The target was a DUF4174 domain-containing protein from the Flavobacteriaceae, possibly one domain of a longer chain. Its binding site combined largely hydrophobic strands with neighbouring helices and loops. The binder was a 124-residue nanobody, numbered here sequentially along its chain rather than by an antibody scheme.

Target sequence: MKLLVAIAAFLMTYTISSQDLATFKWQKRLVVLVSSNWESEPVQEQLNLFDLNKKEIEERELLLIKLSPLSKELKNYGIDKSFKGVLLIGKDGELKSRYNMVVQPSTLFELVDNMPMRQAEIRNRH

Starting nanobody: QVQLVESGGSLVQPGGSLRLSCAASGRTVSDLSMGWFRQAPGKEREFVAAINSPGGITNYADSAKGRFTLSRDNTKNTVYLQMNSLKPDDTAVYYCAADPGYIELTAAELFAYWGQGTQVTVSS

This is the structural model for those sequences.
């Protein structure tokens, strides 16, 4: 019993600390910012652009994710350790596009709006 | 723009309890990843506890597990840190932090917004 409790606690901690993005598959699209310097001017401008477009981001079920270039989650998308920029991940969990900073949110919205799943969502929202 | 105001820091005896509050404005706390970091004199700022958004997954530093509890009150737009069984090693300035994204909670550099801090002193 004590060993099983310890194992369960460890598994919960491991899940939380790994930042498992797979939990968002079929629920959210991901906008992943990758940087090693979060106070740099390009990163701050990119974040400001996303904040100014919060409603359009929420409407498309886009979730902002911040990762370092060394994050193991980036290997899942075939992104090497030198990449810094913005990734767009579909609801299917697949990398759809990548950009250097700074990318206009409207560029991301146009790509998302052309996705078949996005078009079906628009038809089904009453 | 998010503003964070901490309160509740005070002097307590070892073994005592204290509840820290972080009132947020500008955004709903349920839409923010939020948490607490602390910095003792001469030490680097260290992670204490945080909750991600969406999903509400919490993470606690090993030093906080079993003694500290993070909670949210959406009606007051406030996050709390309940600290029990306080030890002299818990003496620090406690900072509230928030970010609108889903982030690695233990990485202070990923939090966009910070409070000014509240002093907690545990001394006999």
């Amino acid at each position: 019993m004590k060993l099983l409790v310890a194992i369960a606690a460890f598994l919960m901690t491991y899940t939380i600390s790994s930042q498992d993005l797979a939990t968002f598959k079929w629920q959210k699209r991901l906008v992943v910012l990758v940087s090693s310097n979060w106070e740099s001017e390009p990163v701050q401008e990119q974040l400001n652009l996303f904040d100014l477009n919060k409603k359009e981001i929420e409407e498309r079920e886009l979730l902002l994710i911040k990762l370092s270039p060394l994050s193991k989650e980036l290997k899942n998308y075939g992104i090497d350790k030198s990449f810094k920029g913005v990734l767009l991940i579909g609801k299917d969990g697949e990398l759809k596009s990548r950009y250097n900073m700074v990318v206009q949110p409207s560029t991301l919205f146009e790509l998302v709006d052309n996705m078949p799943m996005r078009q079906a969502e628009i038809r089904n929202r009453h | 723009q998010v503003q964070l105001v901490e309160s509740g820091g005070s002097l307590v005896q070892p073994g005592g309890s204290l509840r820290l509050s972080c009132a947020a404005s500008g955004r709903t706390v349920s839409d923010l990843s939020m948490g607490w970091f602390r910095q003792a004199p001469g030490k680097e700022r260290e992670f204490v506890a945080a909750i991600n958004s969406p999903g509400g997954i919490t993470n606690y530093a090993d030093s906080a597990k079993g003694r500290f509890t993070l909670s949210r009150d959406n009606t007051k737009n406030t996050v709390y840190l309940q600290m029990n069984s306080l030890k002299p090693d818990d003496t620090a300035v406690y900072y509230c932090a928030a970010d609108p994204g889903y982030i690695e909670l233990t990485a202070a550099e990923l939090f966009a917004y910070w409070g000014q801090g509240t002093q907690v002193t545990v001394s006999s």

At the outset, the nanobody's third binding loop, CDR3, lay along the target strand spanning Leu63 to Leu67, with CDR1 and CDR2 touching nearby. All structures and binding effects described here were computed, not measured.

## Design 1: Positions 99, 101 and 102

The swaps were aspartate 99 to leucine, glycine 101 to threonine and tyrosine 102 to histidine. Asp99 had formed a salt bridge with target Lys66, and Gly101 had grazed target Leu64. Tyr102 had rested on the target's Phe24, Leu63 and Ile65, making backbone hydrogen bonds with Leu64 and Lys66.

In this variant, predicted recognition of the target was poorer than for the starting nanobody. No reliable pose emerged, and no single swap could be blamed.

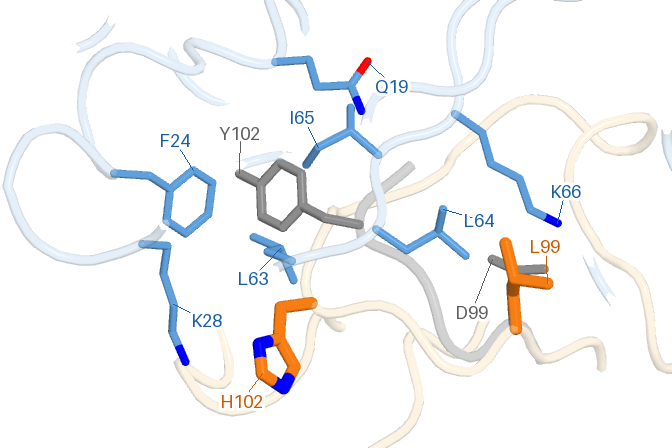
Tyrosine 102 to histidine and aspartate 99 to leucine, overlaid on the earlier pose near Phe24 and Lys66, with old side chains gray, new ones orange and target residues blue. These views use one predicted model apiece and draw its polar contacts as dashes; only those that persist from model to model count as bonds in the text.

## Design 2: Position 55

Glycine 55 to arginine changed a CDR2 residue with no consistent target contact. Relative to the starting nanobody, the swap made a better predicted binder, which became the current lead.

Arg55 settled against target Phe24, probably helping by covering the ring with its long side chain. The pose also shifted, and Tyr102 lost its backbone bond to target Lys66.

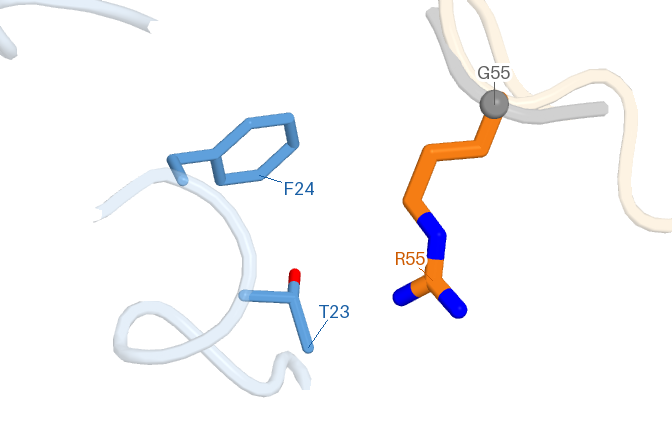
Glycine 55 to arginine, beside target Thr23 and Phe24.

## Design 3: Position 104

Glutamate 104 to phenylalanine replaced a residue that only brushed target Gln19. The binder bearing it was predicted to stick far worse than the current lead.

It had no dependable pose. So light a contact did not explain the loss, though a greasy ring may have suited this polar spot badly.

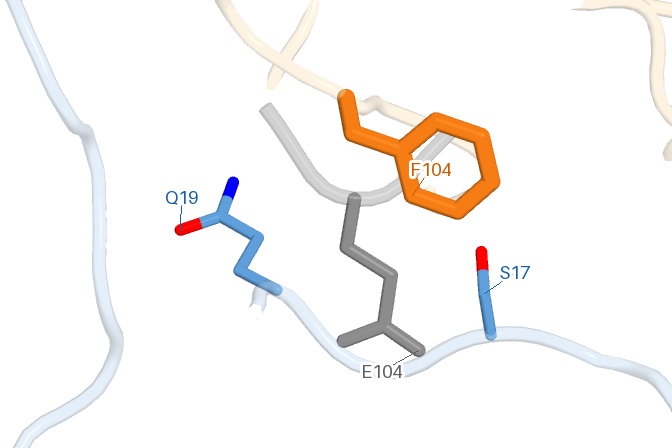
Glutamate 104 to phenylalanine, overlaid on the earlier pose near target Ser17 and Gln19.

## Design 4: Position 102

Tyrosine 102 to phenylalanine removed just a hydroxyl. In the current lead, Tyr102 touched the target's Gln19, Phe24, Leu63 and Ile65, and its backbone bonded to Gln19 and Leu64.

The way I see the prediction, this was a large loss for binding. The pose became uncertain, suggesting that the hydroxyl mattered, although it had no identified bonding partner.

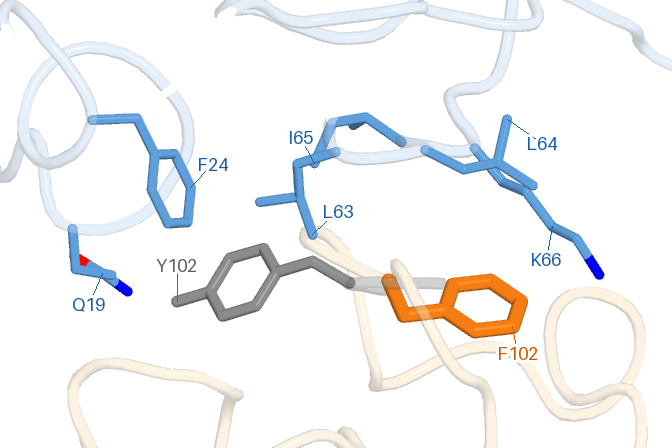
Tyrosine 102 to phenylalanine, among target Gln19, Phe24, Leu63 and Ile65.

## Design 5: Positions 27, 59 and 102

This design combined arginine 27 to tyrosine, asparagine 59 to tryptophan and tyrosine 102 to tryptophan. Arg27, in CDR1, had paired with target Asp51 while lying against the like-charged Lys54. Asn59 had skimmed target Ser17, and Tyr102 had occupied its hydrophobic patch.

The computed result was much weaker binding, with no trustworthy pose. A lost salt bridge or crowding by larger rings could have been responsible.

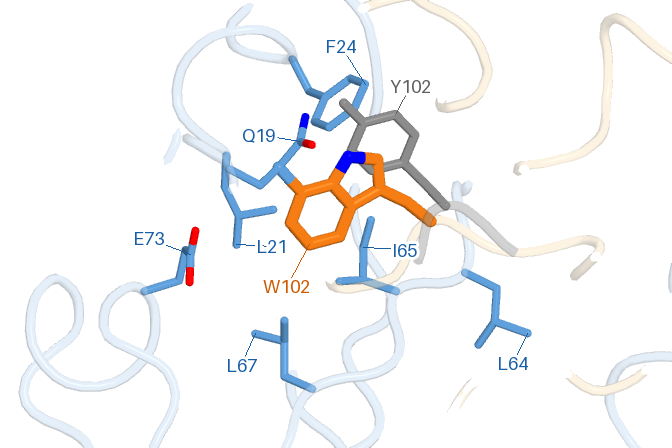
Tyrosine 102 to tryptophan, near target Leu21, Phe24 and Ile65.

## Design 6: Position 102

Tyrosine 102 to valine put a short, branched side chain where the ring had met target Phe24, Leu63 and Ile65. In predicted binding, the advantage went heavily to the current lead.

The variant found no convincing pose. Given the phenylalanine result, hydrophobicity alone seemed insufficient here.

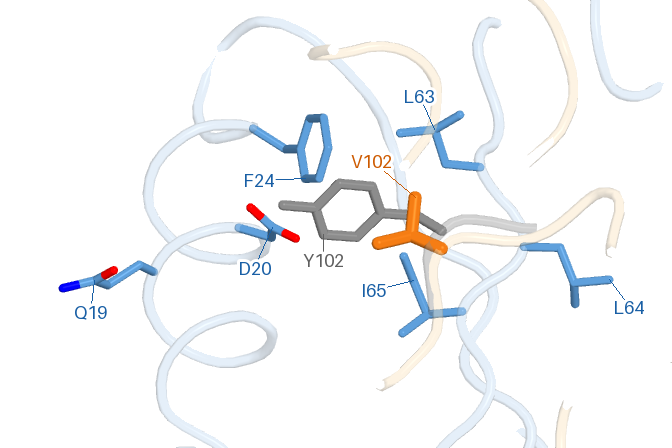
Tyrosine 102 to valine, near target Phe24, Leu63 and Ile65.

## Design 7: Position 103

Isoleucine 103 to glutamine altered a residue that leaned on target Lys66 and made a backbone hydrogen bond to Gln19. Modelled recognition of the target was far poorer, and the placement was unreliable.

Lysine has a hydrocarbon stem beneath its charge, which isoleucine probably covered better than polar glutamine could.

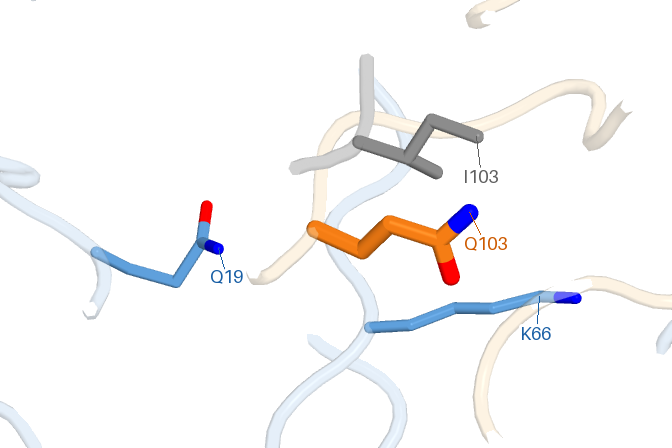
Isoleucine 103 to glutamine, with target Gln19 and Lys66.

## Design 8: Position 101

Glycine 101 to leucine added a side chain where the loop barely reached target Leu64. Relative to the current lead, this made a better predicted binder, and the swap was kept.

Leu101 nestled against target Leu64 and Lys66. The pose shifted, restoring Tyr102's backbone bond to Lys66, while Tyr102 and Ile103 let go of target Gln19. Added packing, or a stiffer loop without glycine, plausibly helped.

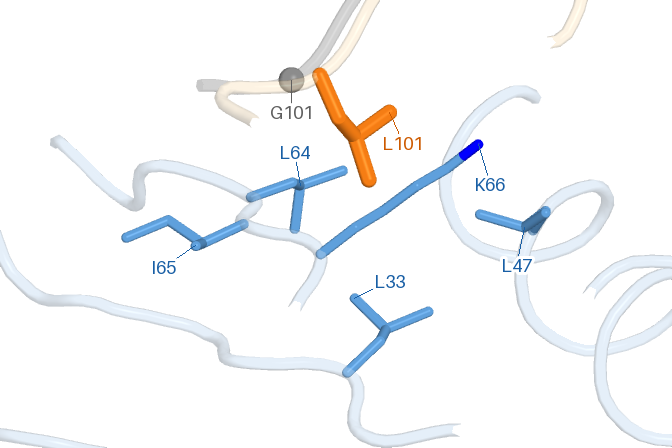
Glycine 101 to leucine, near target Leu47, Leu64 and Lys66.

## Design 9: Position 99

Aspartate 99 to glutamine neutralised and lengthened the salt-bridge partner of target Lys66. The binder bearing it was expected to stick far worse than the current lead.

No credible pose remained. Glutamine can hydrogen-bond but cannot balance a lysine's charge, which likely accounted for the drop.

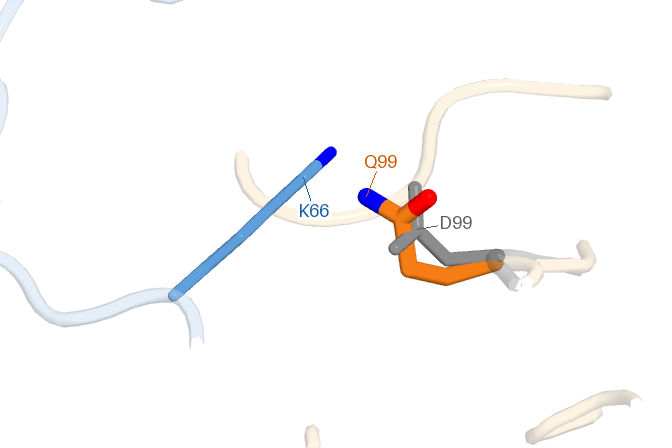
Aspartate 99 to glutamine, overlaid on the earlier pose beside target Lys66.

## Design 10: Position 55

Arginine 55 to leucine replaced a residue that touched target Thr23 and Phe24 and hydrogen-bonded to the Thr23 backbone. As I read the prediction, it was roughly a non-event for binding, so arginine stayed.

Leu55 kept the packing without the bond, suggesting that covering this surface mattered more than charge.

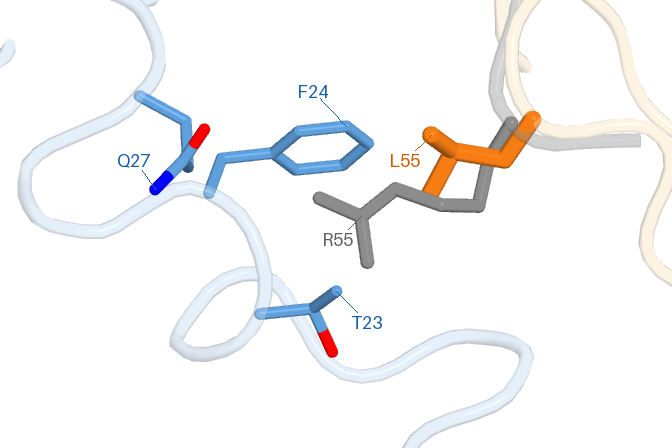
Arginine 55 to leucine, with target Thr23, Phe24 and Gln27.

## Design 11: Position 110

Leucine 110 to phenylalanine enlarged a CDR3 residue that sat on target Trp38 and made a backbone hydrogen bond to Lys66. Binding was computed to be tighter, and this became the current lead.

Phe110 kept those contacts and spread onto target Lys66, Leu67 and Ser68, while Leu101 reached target Leu47. The broad ring probably filled the space beside Trp38 more completely.

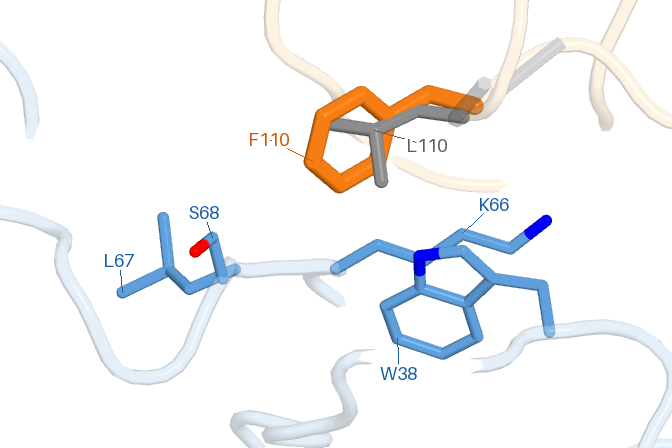
Leucine 110 to phenylalanine, with target Trp38, Lys66, Leu67 and Ser68.

## Design 12: Positions 106, 111 and 112

The swaps were threonine 106 to serine, phenylalanine 111 to tyrosine and alanine 112 to serine. Only Ala112 had any regular contact, a faint one with target Lys66. Against the current lead, the predicted advantage went to the variant, and all three were carried forward.

Ser112 hydrogen-bonded to Lys66, while Ser106 and Tyr111 stayed off the target. The bond offered a possible explanation, but no swap was tested alone.

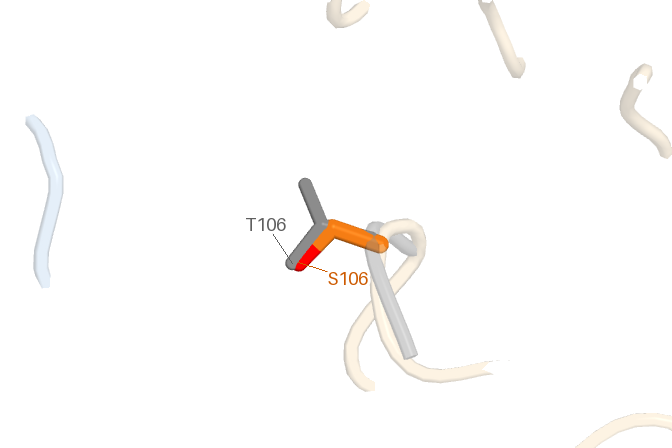
Threonine 106 to serine, with no target residue close enough to draw.

## Design 13: Position 101

Leucine 101 to alanine trimmed a side chain touching target Leu47, Leu64 and Lys66. Predicted recognition was essentially intact, and the current lead kept its leucine.

Ala101 lost Leu47 but still met the other two, and Arg55 gained packing against target Thr23. Even a methyl group apparently supplied what glycine had lacked.

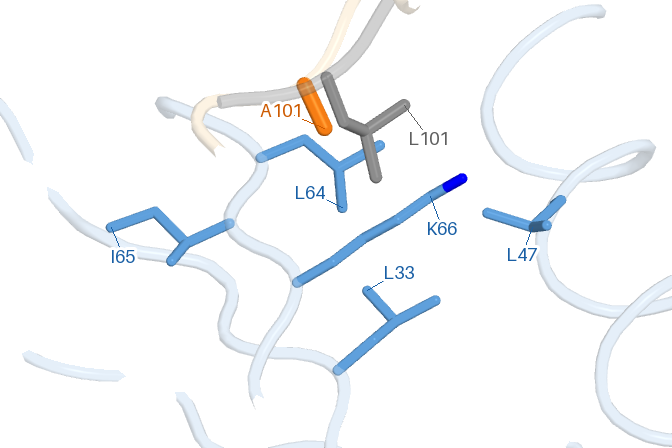
Leucine 101 to alanine, near target Leu47, Leu64 and Lys66.

## Design 14: Positions 27, 99 and 103

Here the swaps were arginine 27 to lysine, aspartate 99 to glutamate and isoleucine 103 to leucine. Arg27 and Asp99 had formed salt bridges with target Asp51 and Lys66 respectively, and Ile103 had pressed on Lys66. Together, the swaps made a far poorer predicted binder than the current lead.

Glu99 kept its bridge, but Lys27 lost Asp51 while remaining near the target's positive Lys54. Leu103 only grazed target Gln19 and Lys66. The pose shifted, and Arg55 lost its bond to target Thr23. Reach and shape seemed to matter even among similar residues, though the individual effects were inseparable.

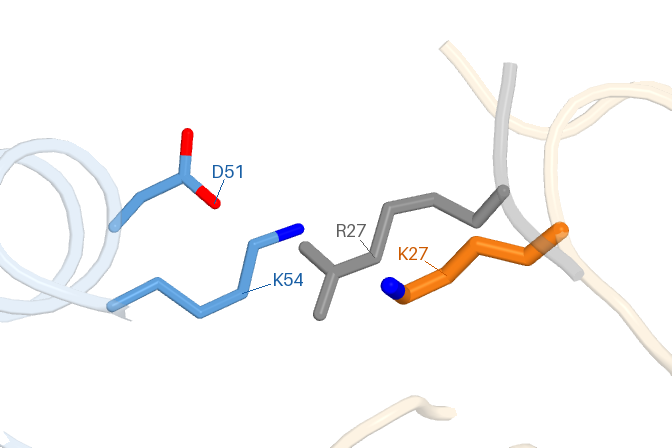
Arginine 27 to lysine, with target Asp51 and Lys54.

## Design 15: Position 55

Arginine 55 to leucine returned on the updated background, where Arg55 bonded to target Thr23 and lay on Phe24. This binder was predicted to stick about as well as the current lead, which stayed in place.

Leu55 retained only Phe24, again pointing to that ring as the useful contact.

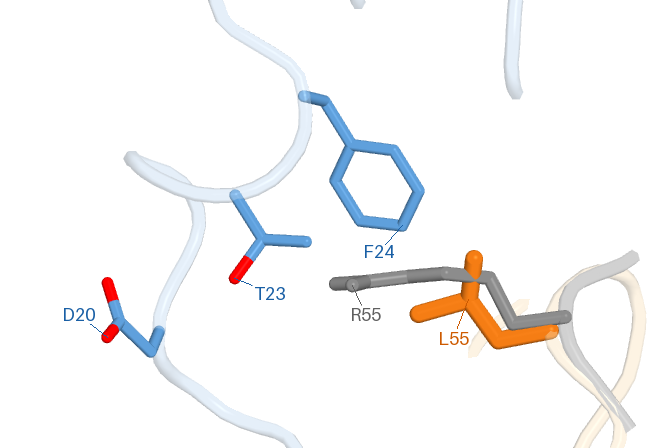
Arginine 55 to leucine, near target Asp20, Thr23 and Phe24.

## Design 16: Positions 55, 110 and 112

This design joined arginine 55 to lysine, phenylalanine 110 to leucine and serine 112 to alanine. Arg55 had engaged target Thr23 and Phe24, Phe110 had covered Trp38 and Lys66 through Ser68, and Ser112 had bonded to Lys66. I read the prediction as a loss for binding.

Lys55 touched both of arginine's partners without the hydrogen bond, Leu110 packed only against Trp38, and Ala112 scarcely reached Lys66. Asp99 gained packing on Lys66, but thinner contacts elsewhere likely outweighed it.

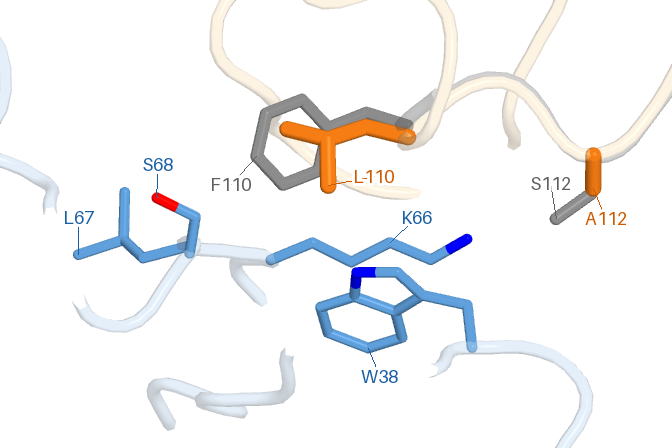
Phenylalanine 110 to leucine and serine 112 to alanine, with target Trp38, Lys66, Leu67 and Ser68.

## Design 17: Position 110

Phenylalanine 110 to leucine, alone this time, removed the ring spanning target Trp38, Lys66, Leu67 and Ser68. Computed binding was weaker, so phenylalanine stayed.

Leu110 kept only Trp38 and the backbone bond to Lys66. Elsewhere, Asp99 gained packing on target Lys66 and Tyr102 bonded to target Asp20, while Glu104 left Gln19. The result supported the ring's wider coverage as the source of its benefit.

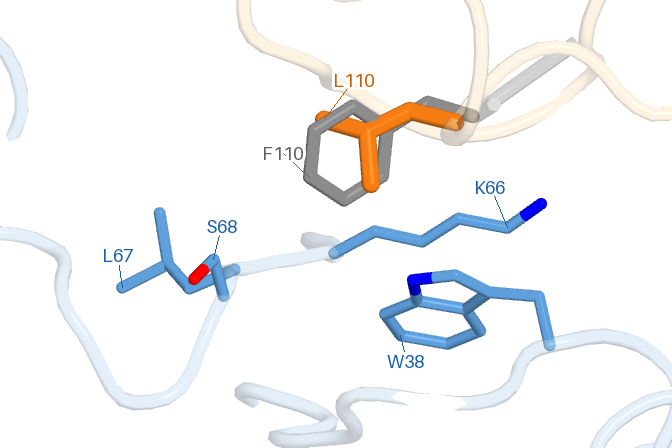
Phenylalanine 110 to leucine, with target Trp38, Lys66, Leu67 and Ser68.

## What the predictions favored

The best overall was design 12, carrying Arg55, Leu101, Ser106, Phe110, Tyr111 and Ser112. It had a confidently modelled interface and far better predicted binding than the start.

Final nanobody: QVQLVESGGSLVQPGGSLRLSCAASGRTVSDLSMGWFRQAPGKEREFVAAINSPRGITNYADSAKGRFTLSRDNTKNTVYLQMNSLKPDDTAVYYCAADPLYIELSAAEFYSYWGQGTQVTVSS

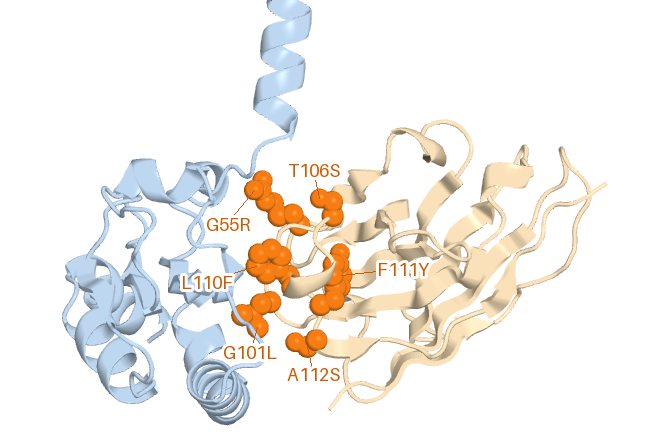
The final complex, with the target pale blue, the binder pale orange and side chains that differ from the start as orange spheres.

The predictions favored a binder that surrounded target Lys66, with Asp99 pairing with its charge, Ile103 against its side chain and Ser112 offering a hydrogen bond of unproven value. They also favored tyrosine at binder position 102, covering the target's Leu21, Phe24, Leu63 and Ile65 while its backbone paired with the strand, and phenylalanine at 110 against target Trp38.

Binder positions 55 and 101 were more forgiving. Arginine or leucine served at 55, alongside Pro54 on target Phe24, and leucine or alanine served at 101, on target Leu64. Arg27 opposite target Asp51 looked worth keeping, though it was never changed alone.

The predictions argued against glycine at 55 or 101, a neutral residue at 99, replacing Tyr102, polar glutamine at 103, phenylalanine at 104 and shrinking Phe110 to leucine.